The target is an Smr domain-containing protein, possibly just one domain of it, and the binder is a nanobody. The site spans a strand near the start of the target chain, the loop after it and a helix bearing both charged and hydrophobic side chains.

Target sequence: MLSLDLHPIFRNNRDIELALRQFLFRANHSGERVVEIIPGKGSGRLKARVLAFLDQKHIRRLYVRREVDAGNTGRILIYFQ

Starting nanobody: QVQLVETGGGSVQAGDSLTLSCAASERLSRIDAMGWYRQVPGKEREPVAALIIFINRINYADSVEGRFTISRDNAKNTMYLRMSSLKPEDTAVYYCAAALFSRSRGGGYYWGQGTQVTVSS

Structure prediction before any mutation:
């Protein structure tokens, strides 16, 4: 499973947005059925940013559905069936 | 598991140049992002430069932009940080870091041991 953890390396919004775009493109072309994005601990700002990114029209067509895993630090699961 | 080994640290005078190397135990083509961090005792580790390979993006901290250059040699599995116009405030332990985004292939976040850079006025 591909896993993008935004917490340790990505510290500016432009790089986060580029990382999200390329991660989703890679996931869509990789044959993975499910992938995860870990927006990090502490605030809801990055999580909200990730969810808003996923709702963009050209991004939404890349995946089937998304799920917020409330039981695991708020990770976001993305399904590509 | 990815092992990272920094070399090239040392003591120099203000205005000098120094190049750090980070040798990876994996091919750089299998690494999704690499970067340099630095730490002054008593302070948090701070980002210096990042080579975000999977998006073909390089970024620098504002304090080093124009003076430092990150680069790589894929044949040697090595990332470099060329530091020019060094200042006493660049004195720190410099760490190499790497990220792999595939858990099924030993993914995770990895750090080197650090190398000391000391810049005298």
């Amino acid at each position: 499973m591909l896993s993008l953890d935004l917490h340790p390396i990505f510290r500016n919004n432009r790089d986060i947005e580029l990382a999200l775009r390329q991660f989703l493109f890679r996931a869509n072309h990789s044959g993975e059925r499910v992938v995860e994005i870990i927006p990090g601990k502490g605030s809801g700002r990055l999580k909200a940013r990730v969810l808003a990114f996923l709702d963009q029209k050209h991004i939404r067509r890349l995946y089937v559905r998304r799920e917020v895993d409330a039981g695991n630090t708020g990770r976001i699961l993305i399904y590509f069936q | 598991q990815v092992q990272l080994v920094e070399t090239g640290g040392g003591s120099v005078q203000a205005g000098d140049s120094l190049t750090l190397s980070c040798a990876a135990s994996e091919r750089l083509s299998r690494i999704d992002a690499m970067g340099w961090y630095r730490q002054v005792p008593g302070k948090e580790r701070e980002p210096v430069a990042a080579l975000i390979i999977f998006i073909n993006r390089i970024n620098y901290a504002d304090s080093v932009e124009g003076r430092f250059t990150i680069s790589r040699d894929n044949a040697k599995n090595t990332m470099y940080l060329r530091m020019s116009s060094l200042k006493p405030e660049d004195t720190a332990v410099y760490y190499c870091a790497a990220a792999l985004f595939s858990r099924s292939r030993g993914g995770g976040y990895y750090w080197g041991q650090g190398t000391q850079v000391t810049v005298s006025s």

Every structure and binding effect here is computed, not measured. Numbering is sequential along each chain, with no antibody scheme. Substitutions are always in the nanobody, and each design builds on the running best, initially the starting sequence.

Q: What comes of changing asparagine 59 to glutamine and serine 102 to arginine? Asn59, in CDR2, hydrogen-bonds to the target's Asp15, while Ser102, in CDR3, grazes its Met1 and Leu2.

A: Predicted binding is about the same, so the starting design stays. Gln59 keeps the hydrogen bond and rests against Asp15, and Arg102 meets Leu2. The nanobody's Tyr109 loses a hydrogen bond, perhaps offsetting these gains.

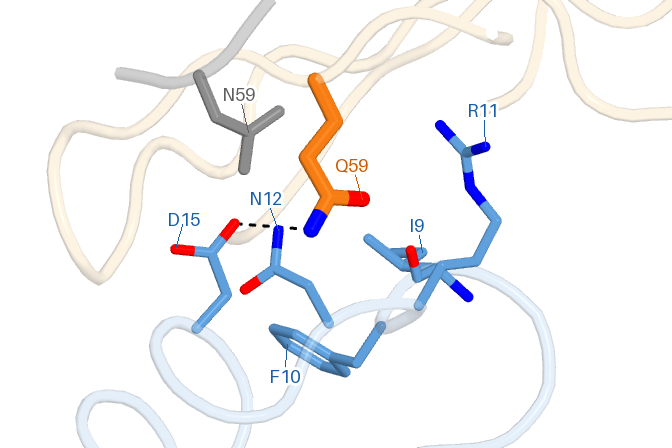
Asparagine 59 (gray) to glutamine (orange), with target residues including Asn12 and Asp15 in blue. In every panel, a dashed line is a polar contact in that particular model; the discussion ignores those that don't recur across predictions.

Q: How about phenylalanine 54 to aspartate with tyrosine 109 to lysine? Phe54, in CDR2, lies against the target's Phe10, Ala19 and Gln22. Tyr109, in CDR3, covers target residues Asp5, Pro8 and Ile9 and hydrogen-bonds to the Asp5 backbone.

A: The pair is expected to hurt and is dropped. No reliable binding arrangement emerges, possibly because charged side chains replace the rings' broad packing surfaces poorly.

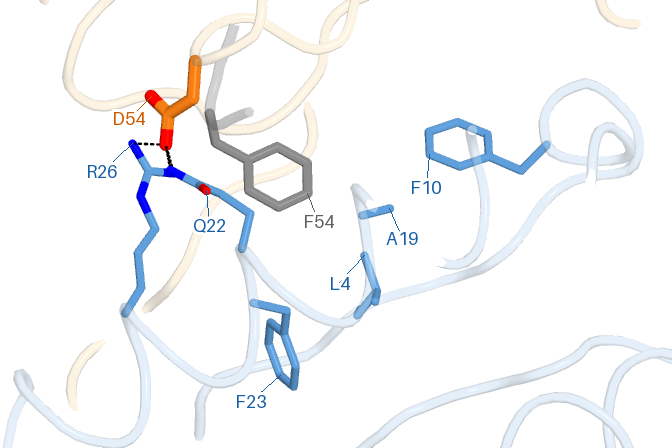
Phenylalanine 54 to aspartate, near the target's Phe10, Ala19 and Gln22.

Q: What if the substitutions are phenylalanine 101 to leucine and tyrosine 109 to aspartate? Phe101, in CDR3, forms a backbone-to-backbone hydrogen bond with the target's Ser3 and touches its Leu4. Tyr109 sits on the target's Asp5 and the following loop.

A: This design is inferior by the score, and its placement is uncertain. An aspartate beside Asp5 could be repelled, though either substitution may be responsible.

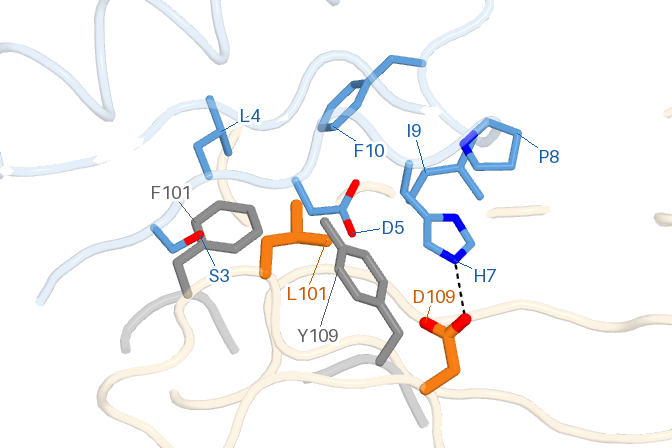
Phenylalanine 101 to leucine and tyrosine 109 to aspartate, with the target's Ser3, Leu4 and Asp5.

Q: What follows from arginine 103 to serine plus tyrosine 109 to tryptophan? Arg103, in CDR3, pairs backbones with the target's Met1 and forms a salt bridge with its Glu36. Tyr109 contacts the target's Asp5, Pro8 and Ile9.

A: Together they are predicted to boost binding, and this becomes the running best. Ser103 hardly reaches the target. Trp109 keeps the Asp5 backbone bond and lies against Asp5, His7 and Ile9, while the nanobody's framework residues Tyr37 and Trp111 also engage the target's His7. The larger ring may outweigh the lost salt bridge, but its effect is not isolated.

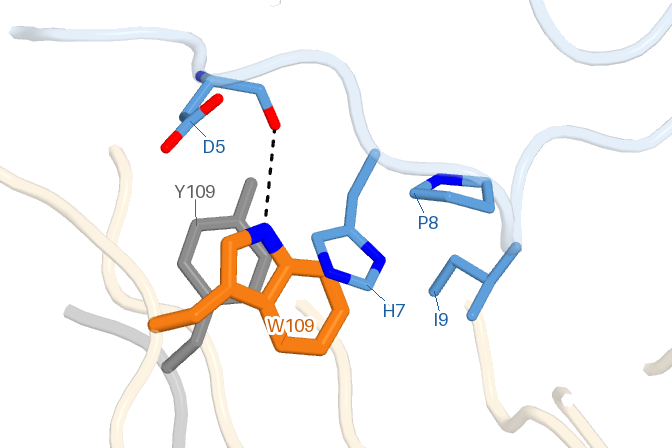
Tyrosine 109 to tryptophan, beside the target's Asp5, His7, Pro8 and Ile9.

Q: And phenylalanine 54 to isoleucine with tryptophan 109 to tyrosine? Phe54 touches the target's Phe10, Ala19 and Gln22, and Trp109 its Asp5, His7 and Ile9.

A: These are predicted to diminish binding sharply, so Phe54 and Trp109 stay. The complex cannot be modelled with confidence. Shrinking both side chains plausibly removes too much packing surface.

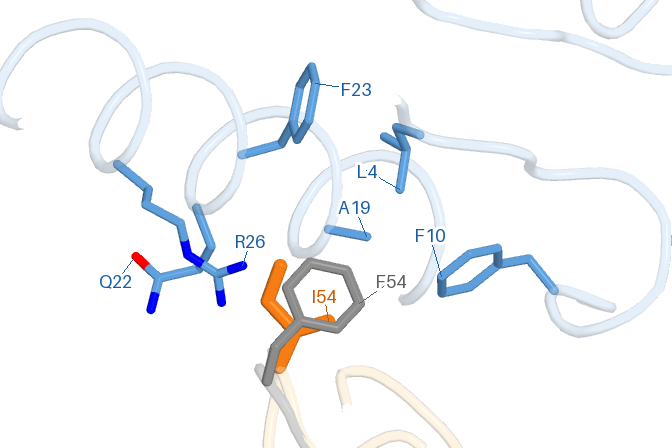
Phenylalanine 54 to isoleucine, among the target's Phe10, Ala19 and Gln22.

Q: What do phenylalanine 54 to tyrosine and serine 102 to phenylalanine do? Phe54 rests on the target's Phe10 and helix, while Ser102 only skims its Leu2 and Arg26.

A: The design is far superior by the score and becomes the running best. Tyr54 contacts the target's Leu4, Ala19, Gln22 and Arg26, hydrogen-bonding to the Ala19 backbone and, through its own backbone, to Arg26. Phe102 settles against the target's Phe23 and Arg26. An added hydroxyl and a new ring on the helix probably more than repay a lost salt bridge between Arg26 and the nanobody's Asp32.

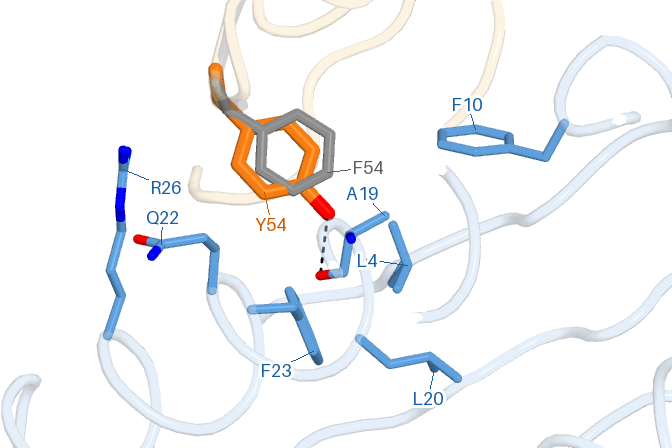
Phenylalanine 54 to tyrosine, with the target's Leu4, Ala19, Gln22 and Arg26.

Q: How does phenylalanine 101 to leucine fare alone? Phe101 now lies along the target's Ser3, Leu4 and Asp5, with its backbone bonded to Ser3.

A: It is expected to hurt badly. Leu101 retains only the Leu4 contact, and hydrogen bonds from the nanobody's Ser104 and Trp109 to the target's Met1 and Asp5 also vanish. The ring seems to hold CDR3 in line with the strand.

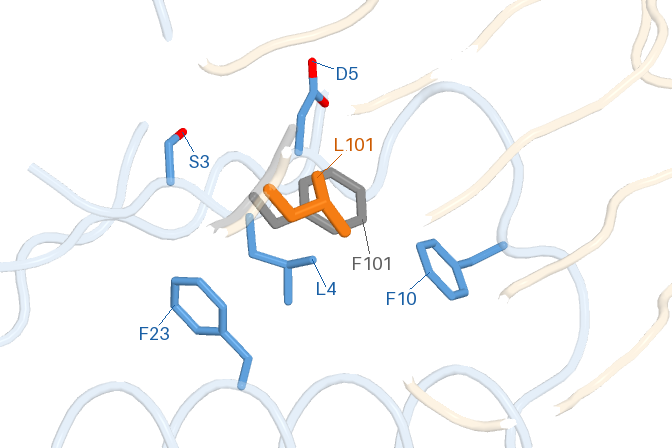
Phenylalanine 101 to leucine, along the target's Ser3, Leu4 and Asp5.

Q: What about tyrosine 54 to phenylalanine with phenylalanine 102 to threonine? Tyr54 hydrogen-bonds to the target's Ala19 and Arg26, and Phe102 covers its Phe23 and Arg26.

A: By the score, this is far inferior. Phe54 makes neither hydrogen bond, and Thr102 reaches Arg26 but not Phe23. The nanobody's Asp32 regains its salt bridge, apparently too little compensation.

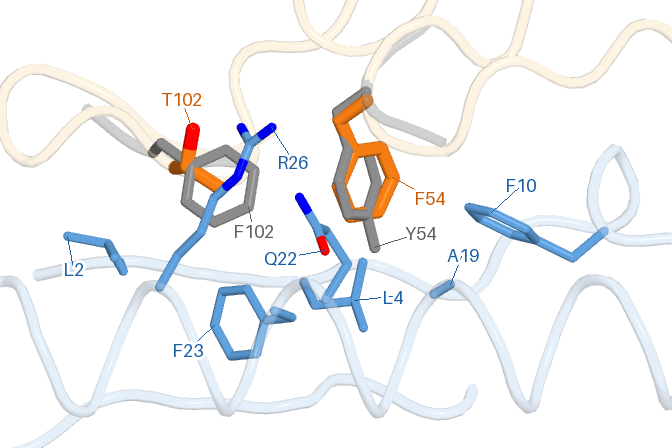
Tyrosine 54 to phenylalanine and phenylalanine 102 to threonine, near the target's Ala19, Phe23 and Arg26.

Q: What happens with phenylalanine 102 to arginine, replacing the ring that leans on the target's Phe23 and Arg26?

A: This is predicted to diminish binding greatly, and no dependable structure results. A likely reason is that it trades aromatic packing for a positive charge beside the positive Arg26.

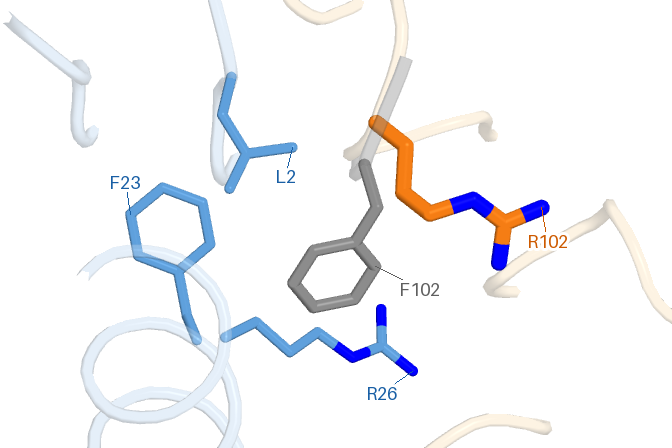
Phenylalanine 102 to arginine, beside the target's Leu2, Phe23 and Arg26.

Q: Suppose phenylalanine 101 to isoleucine accompanies phenylalanine 102 to arginine? The first ring lines the target's strand, and the second meets its helix.

A: The combination is far inferior by the score, with no trustworthy placement. Arg102 could explain that by itself, so the cost of isoleucine is unclear.

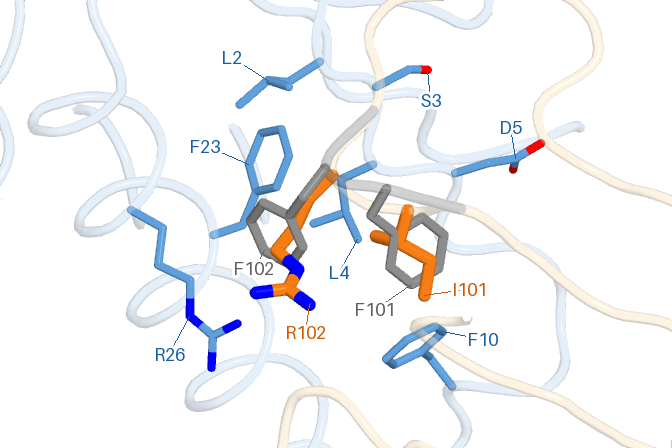
Phenylalanine 101 to isoleucine and phenylalanine 102 to arginine, overlaid on the earlier design's pose near the target's Leu4, Phe23 and Arg26.

Q: What does phenylalanine 101 to histidine do at the contact with the target's Ser3, Leu4 and Asp5?

A: It is expected to hurt severely, and the nanobody's position becomes uncertain. Histidine is aromatic but smaller and more polar, suggesting that this spot needs hydrophobic bulk as well as a ring.

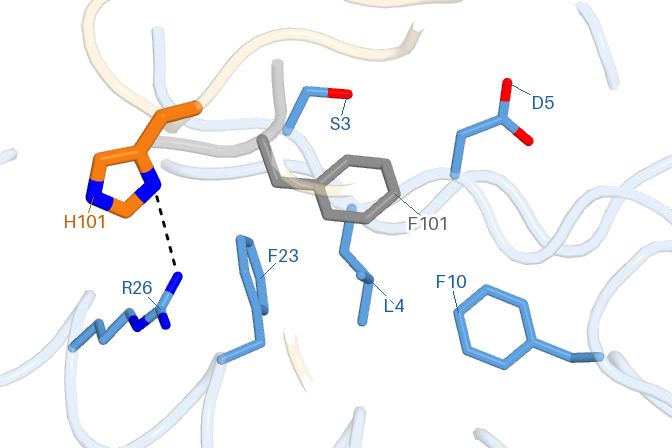
Phenylalanine 101 to histidine, with the target's Ser3, Leu4, Asp5 and Phe23.

Q: How about asparagine 59 to tryptophan, replacing a hydrogen-bond partner of the target's Asp15?

A: Predicted binding is essentially unchanged, and the running best stands. Trp59 gives up the bond and leans on the target's Arg11, perhaps an even trade.

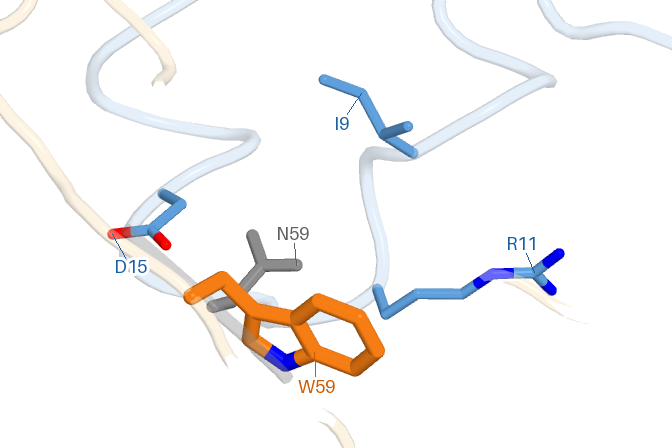
Asparagine 59 to tryptophan, near the target's Ile9, Arg11 and Asp15.

Q: What results from isoleucine 52 to methionine and serine 103 to methionine? Ile52, in CDR2, touches the target's Phe10, and Ser103 brushes its Met1 and Leu2.

A: The pair is predicted to diminish binding steeply. Met52 touches both Ile9 and Phe10 of the target, and Met103 remains peripheral, so the contacts do not explain the drop.

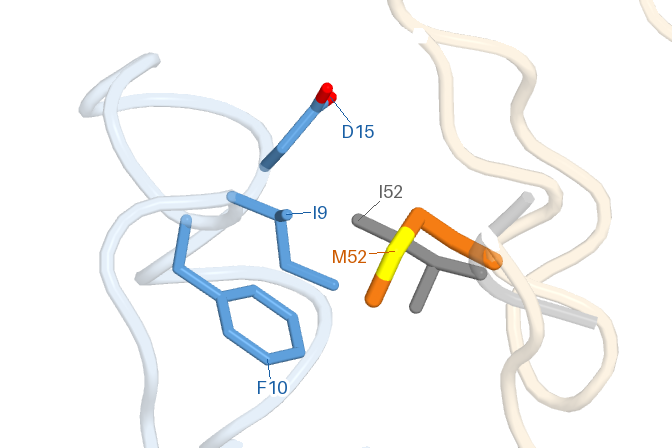
Isoleucine 52 to methionine, beside the target's Ile9, Phe10 and Asp15.

Q: And leucine 100 to threonine with phenylalanine 102 to arginine? Leu100, in CDR3, scarcely meets the target's Ser3, while Phe102 sits on its Phe23 and Arg26.

A: This design is far inferior by the score and yields no convincing complex. Since Arg102 fares similarly alone, little can be inferred about threonine.

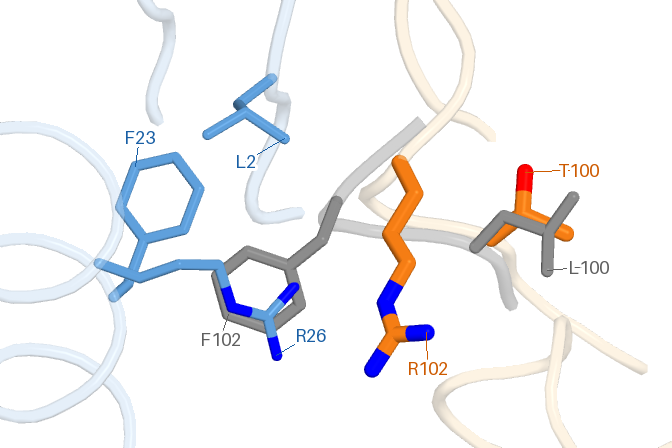
Leucine 100 to threonine and phenylalanine 102 to arginine, with the target's Leu2, Phe23 and Arg26.

Q: How does phenylalanine 101 to leucine do alongside serine 103 to threonine? Phe101 runs along the target's Ser3, Leu4 and Asp5, and Ser103 just reaches its Met1 and Leu2.

A: The two are predicted to diminish binding substantially. Both new side chains only graze the target, and the nanobody's Ser104 and Trp109 lose their hydrogen bonds to its backbone. The same bonds vanish with Leu101 alone, making it the likelier cause.

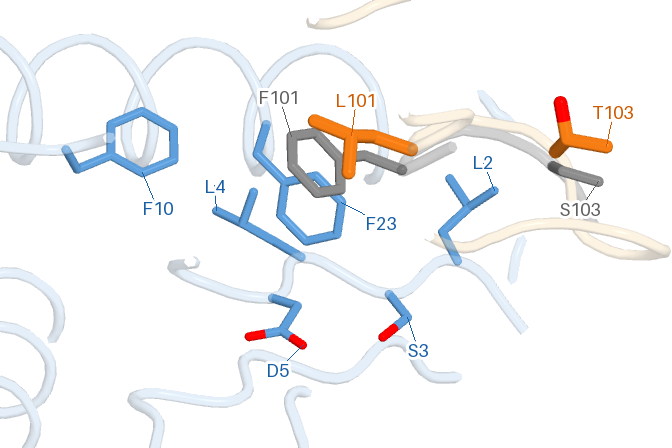
Phenylalanine 101 to leucine and serine 103 to threonine, near the target's Leu2, Ser3, Leu4 and Asp5.

Q: What of leucine 100 to proline with phenylalanine 102 to tyrosine? Leu100 makes light contact with the target's Ser3, and Phe102 rests on its Phe23 and Arg26.

A: They are expected to hurt a great deal, and the geometry is unresolved. Proline may distort CDR3, or the extra hydroxyl may fit poorly. This design cannot separate the two.

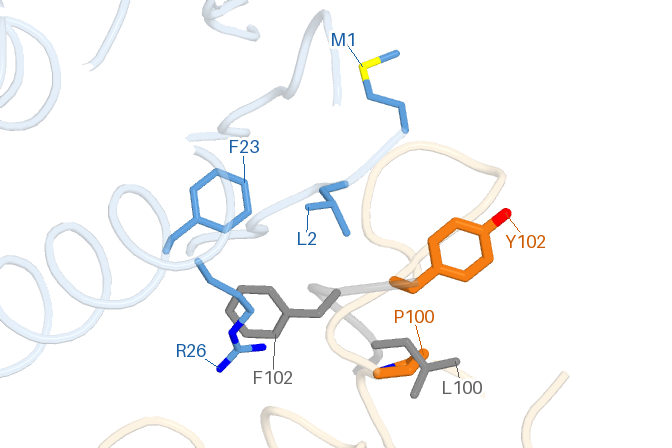
Leucine 100 to proline and phenylalanine 102 to tyrosine, with the target's Leu2, Phe23 and Arg26.

Q: What happens with isoleucine 55 to phenylalanine and asparagine 59 to glycine? Ile55, in CDR2, sits against the target's Leu18, Ala19 and Gln22, and Asn59 hydrogen-bonds to its Asp15.

A: This design is far inferior by the score, and the nanobody cannot be placed reliably. The ring may crowd the helix, while glycine has no side chain to offer Asp15. Either could be to blame.

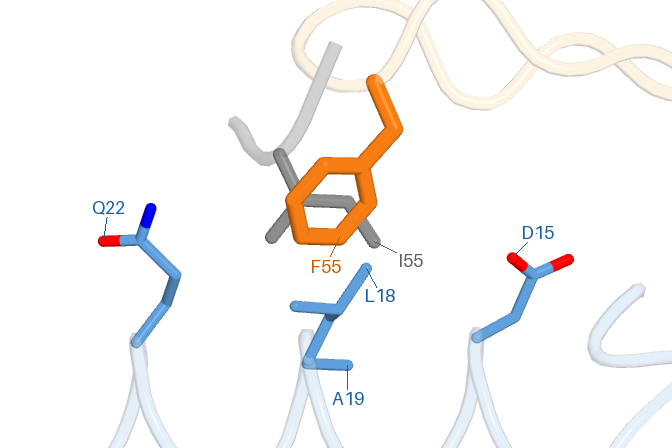
Isoleucine 55 to phenylalanine, beside the target's Leu18, Ala19 and Gln22.

Q: What does asparagine 59 to glutamine do on its own, at the hydrogen bond with the target's Asp15?

A: It is expected to help and becomes the running best. Gln59 keeps that bond, the nanobody's Trp111 gains contact with the target's Pro8, and Phe101 loses contact with the target's Asp5. The longer side chain may let the interface settle differently. Its earlier neutral result comes with Arg102 and a different background, so context probably matters.

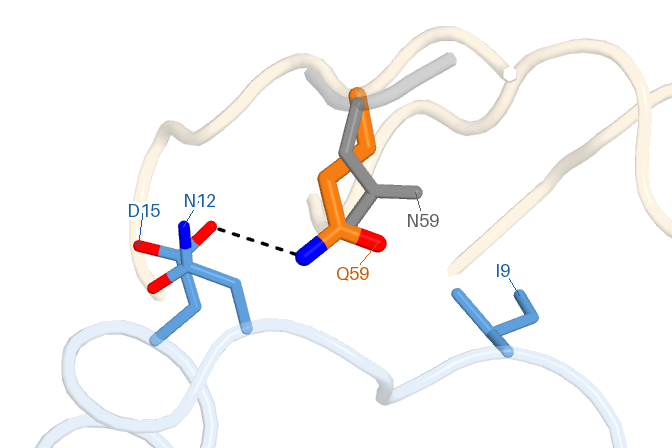
Asparagine 59 to glutamine, with the target's Ile9, Asn12 and Asp15.

That design is the best overall, far superior to the start by the score and with a confidently predicted interface. It carries phenylalanine 54 to tyrosine, asparagine 59 to glutamine, serine 102 to phenylalanine, arginine 103 to serine and tyrosine 109 to tryptophan.

Final nanobody: QVQLVETGGGSVQAGDSLTLSCAASERLSRIDAMGWYRQVPGKEREPVAALIIYINRIQYADSVEGRFTISRDNAKNTMYLRMSSLKPEDTAVYYCAAALFFSSRGGGWYWGQGTQVTVSS

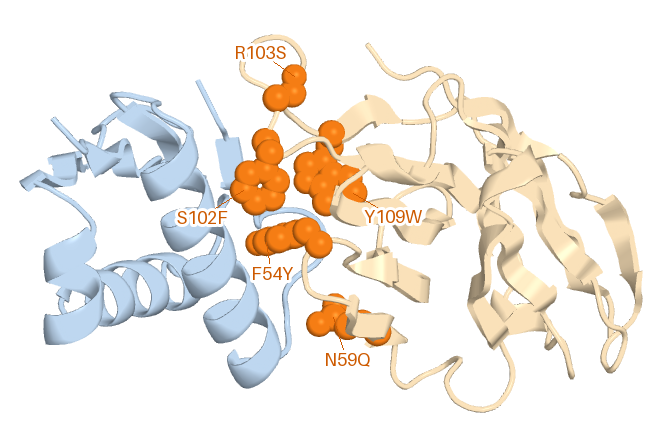
The final complex, with the target in pale blue, the nanobody in pale orange and the substituted side chains as orange spheres.

Against this target, the predictions favor aromatic side chains supported by backbone hydrogen bonds. In CDR3, Phe101 lines the target's strand, Phe102 covers its Phe23 and Arg26, Ser104 pairs backbones with its Met1, and Trp109 spans its Asp5, Pro8 and Ile9. In CDR2, they favor Tyr54 and the hydrophobic Ile55 against the helix, with a positive Arg57 and a hydrogen-bonding Gln59 facing the target's Asp15. Position 103 can be a small serine, at least alongside Trp109.

The clearest things to avoid, by these predictions, are leucine or histidine at 101 and arginine in place of Phe102. Charged or smaller side chains at 54 and 109 also look unfavorable, as do methionine at 52, phenylalanine at 55 and proline at 100, though that evidence comes only from paired substitutions.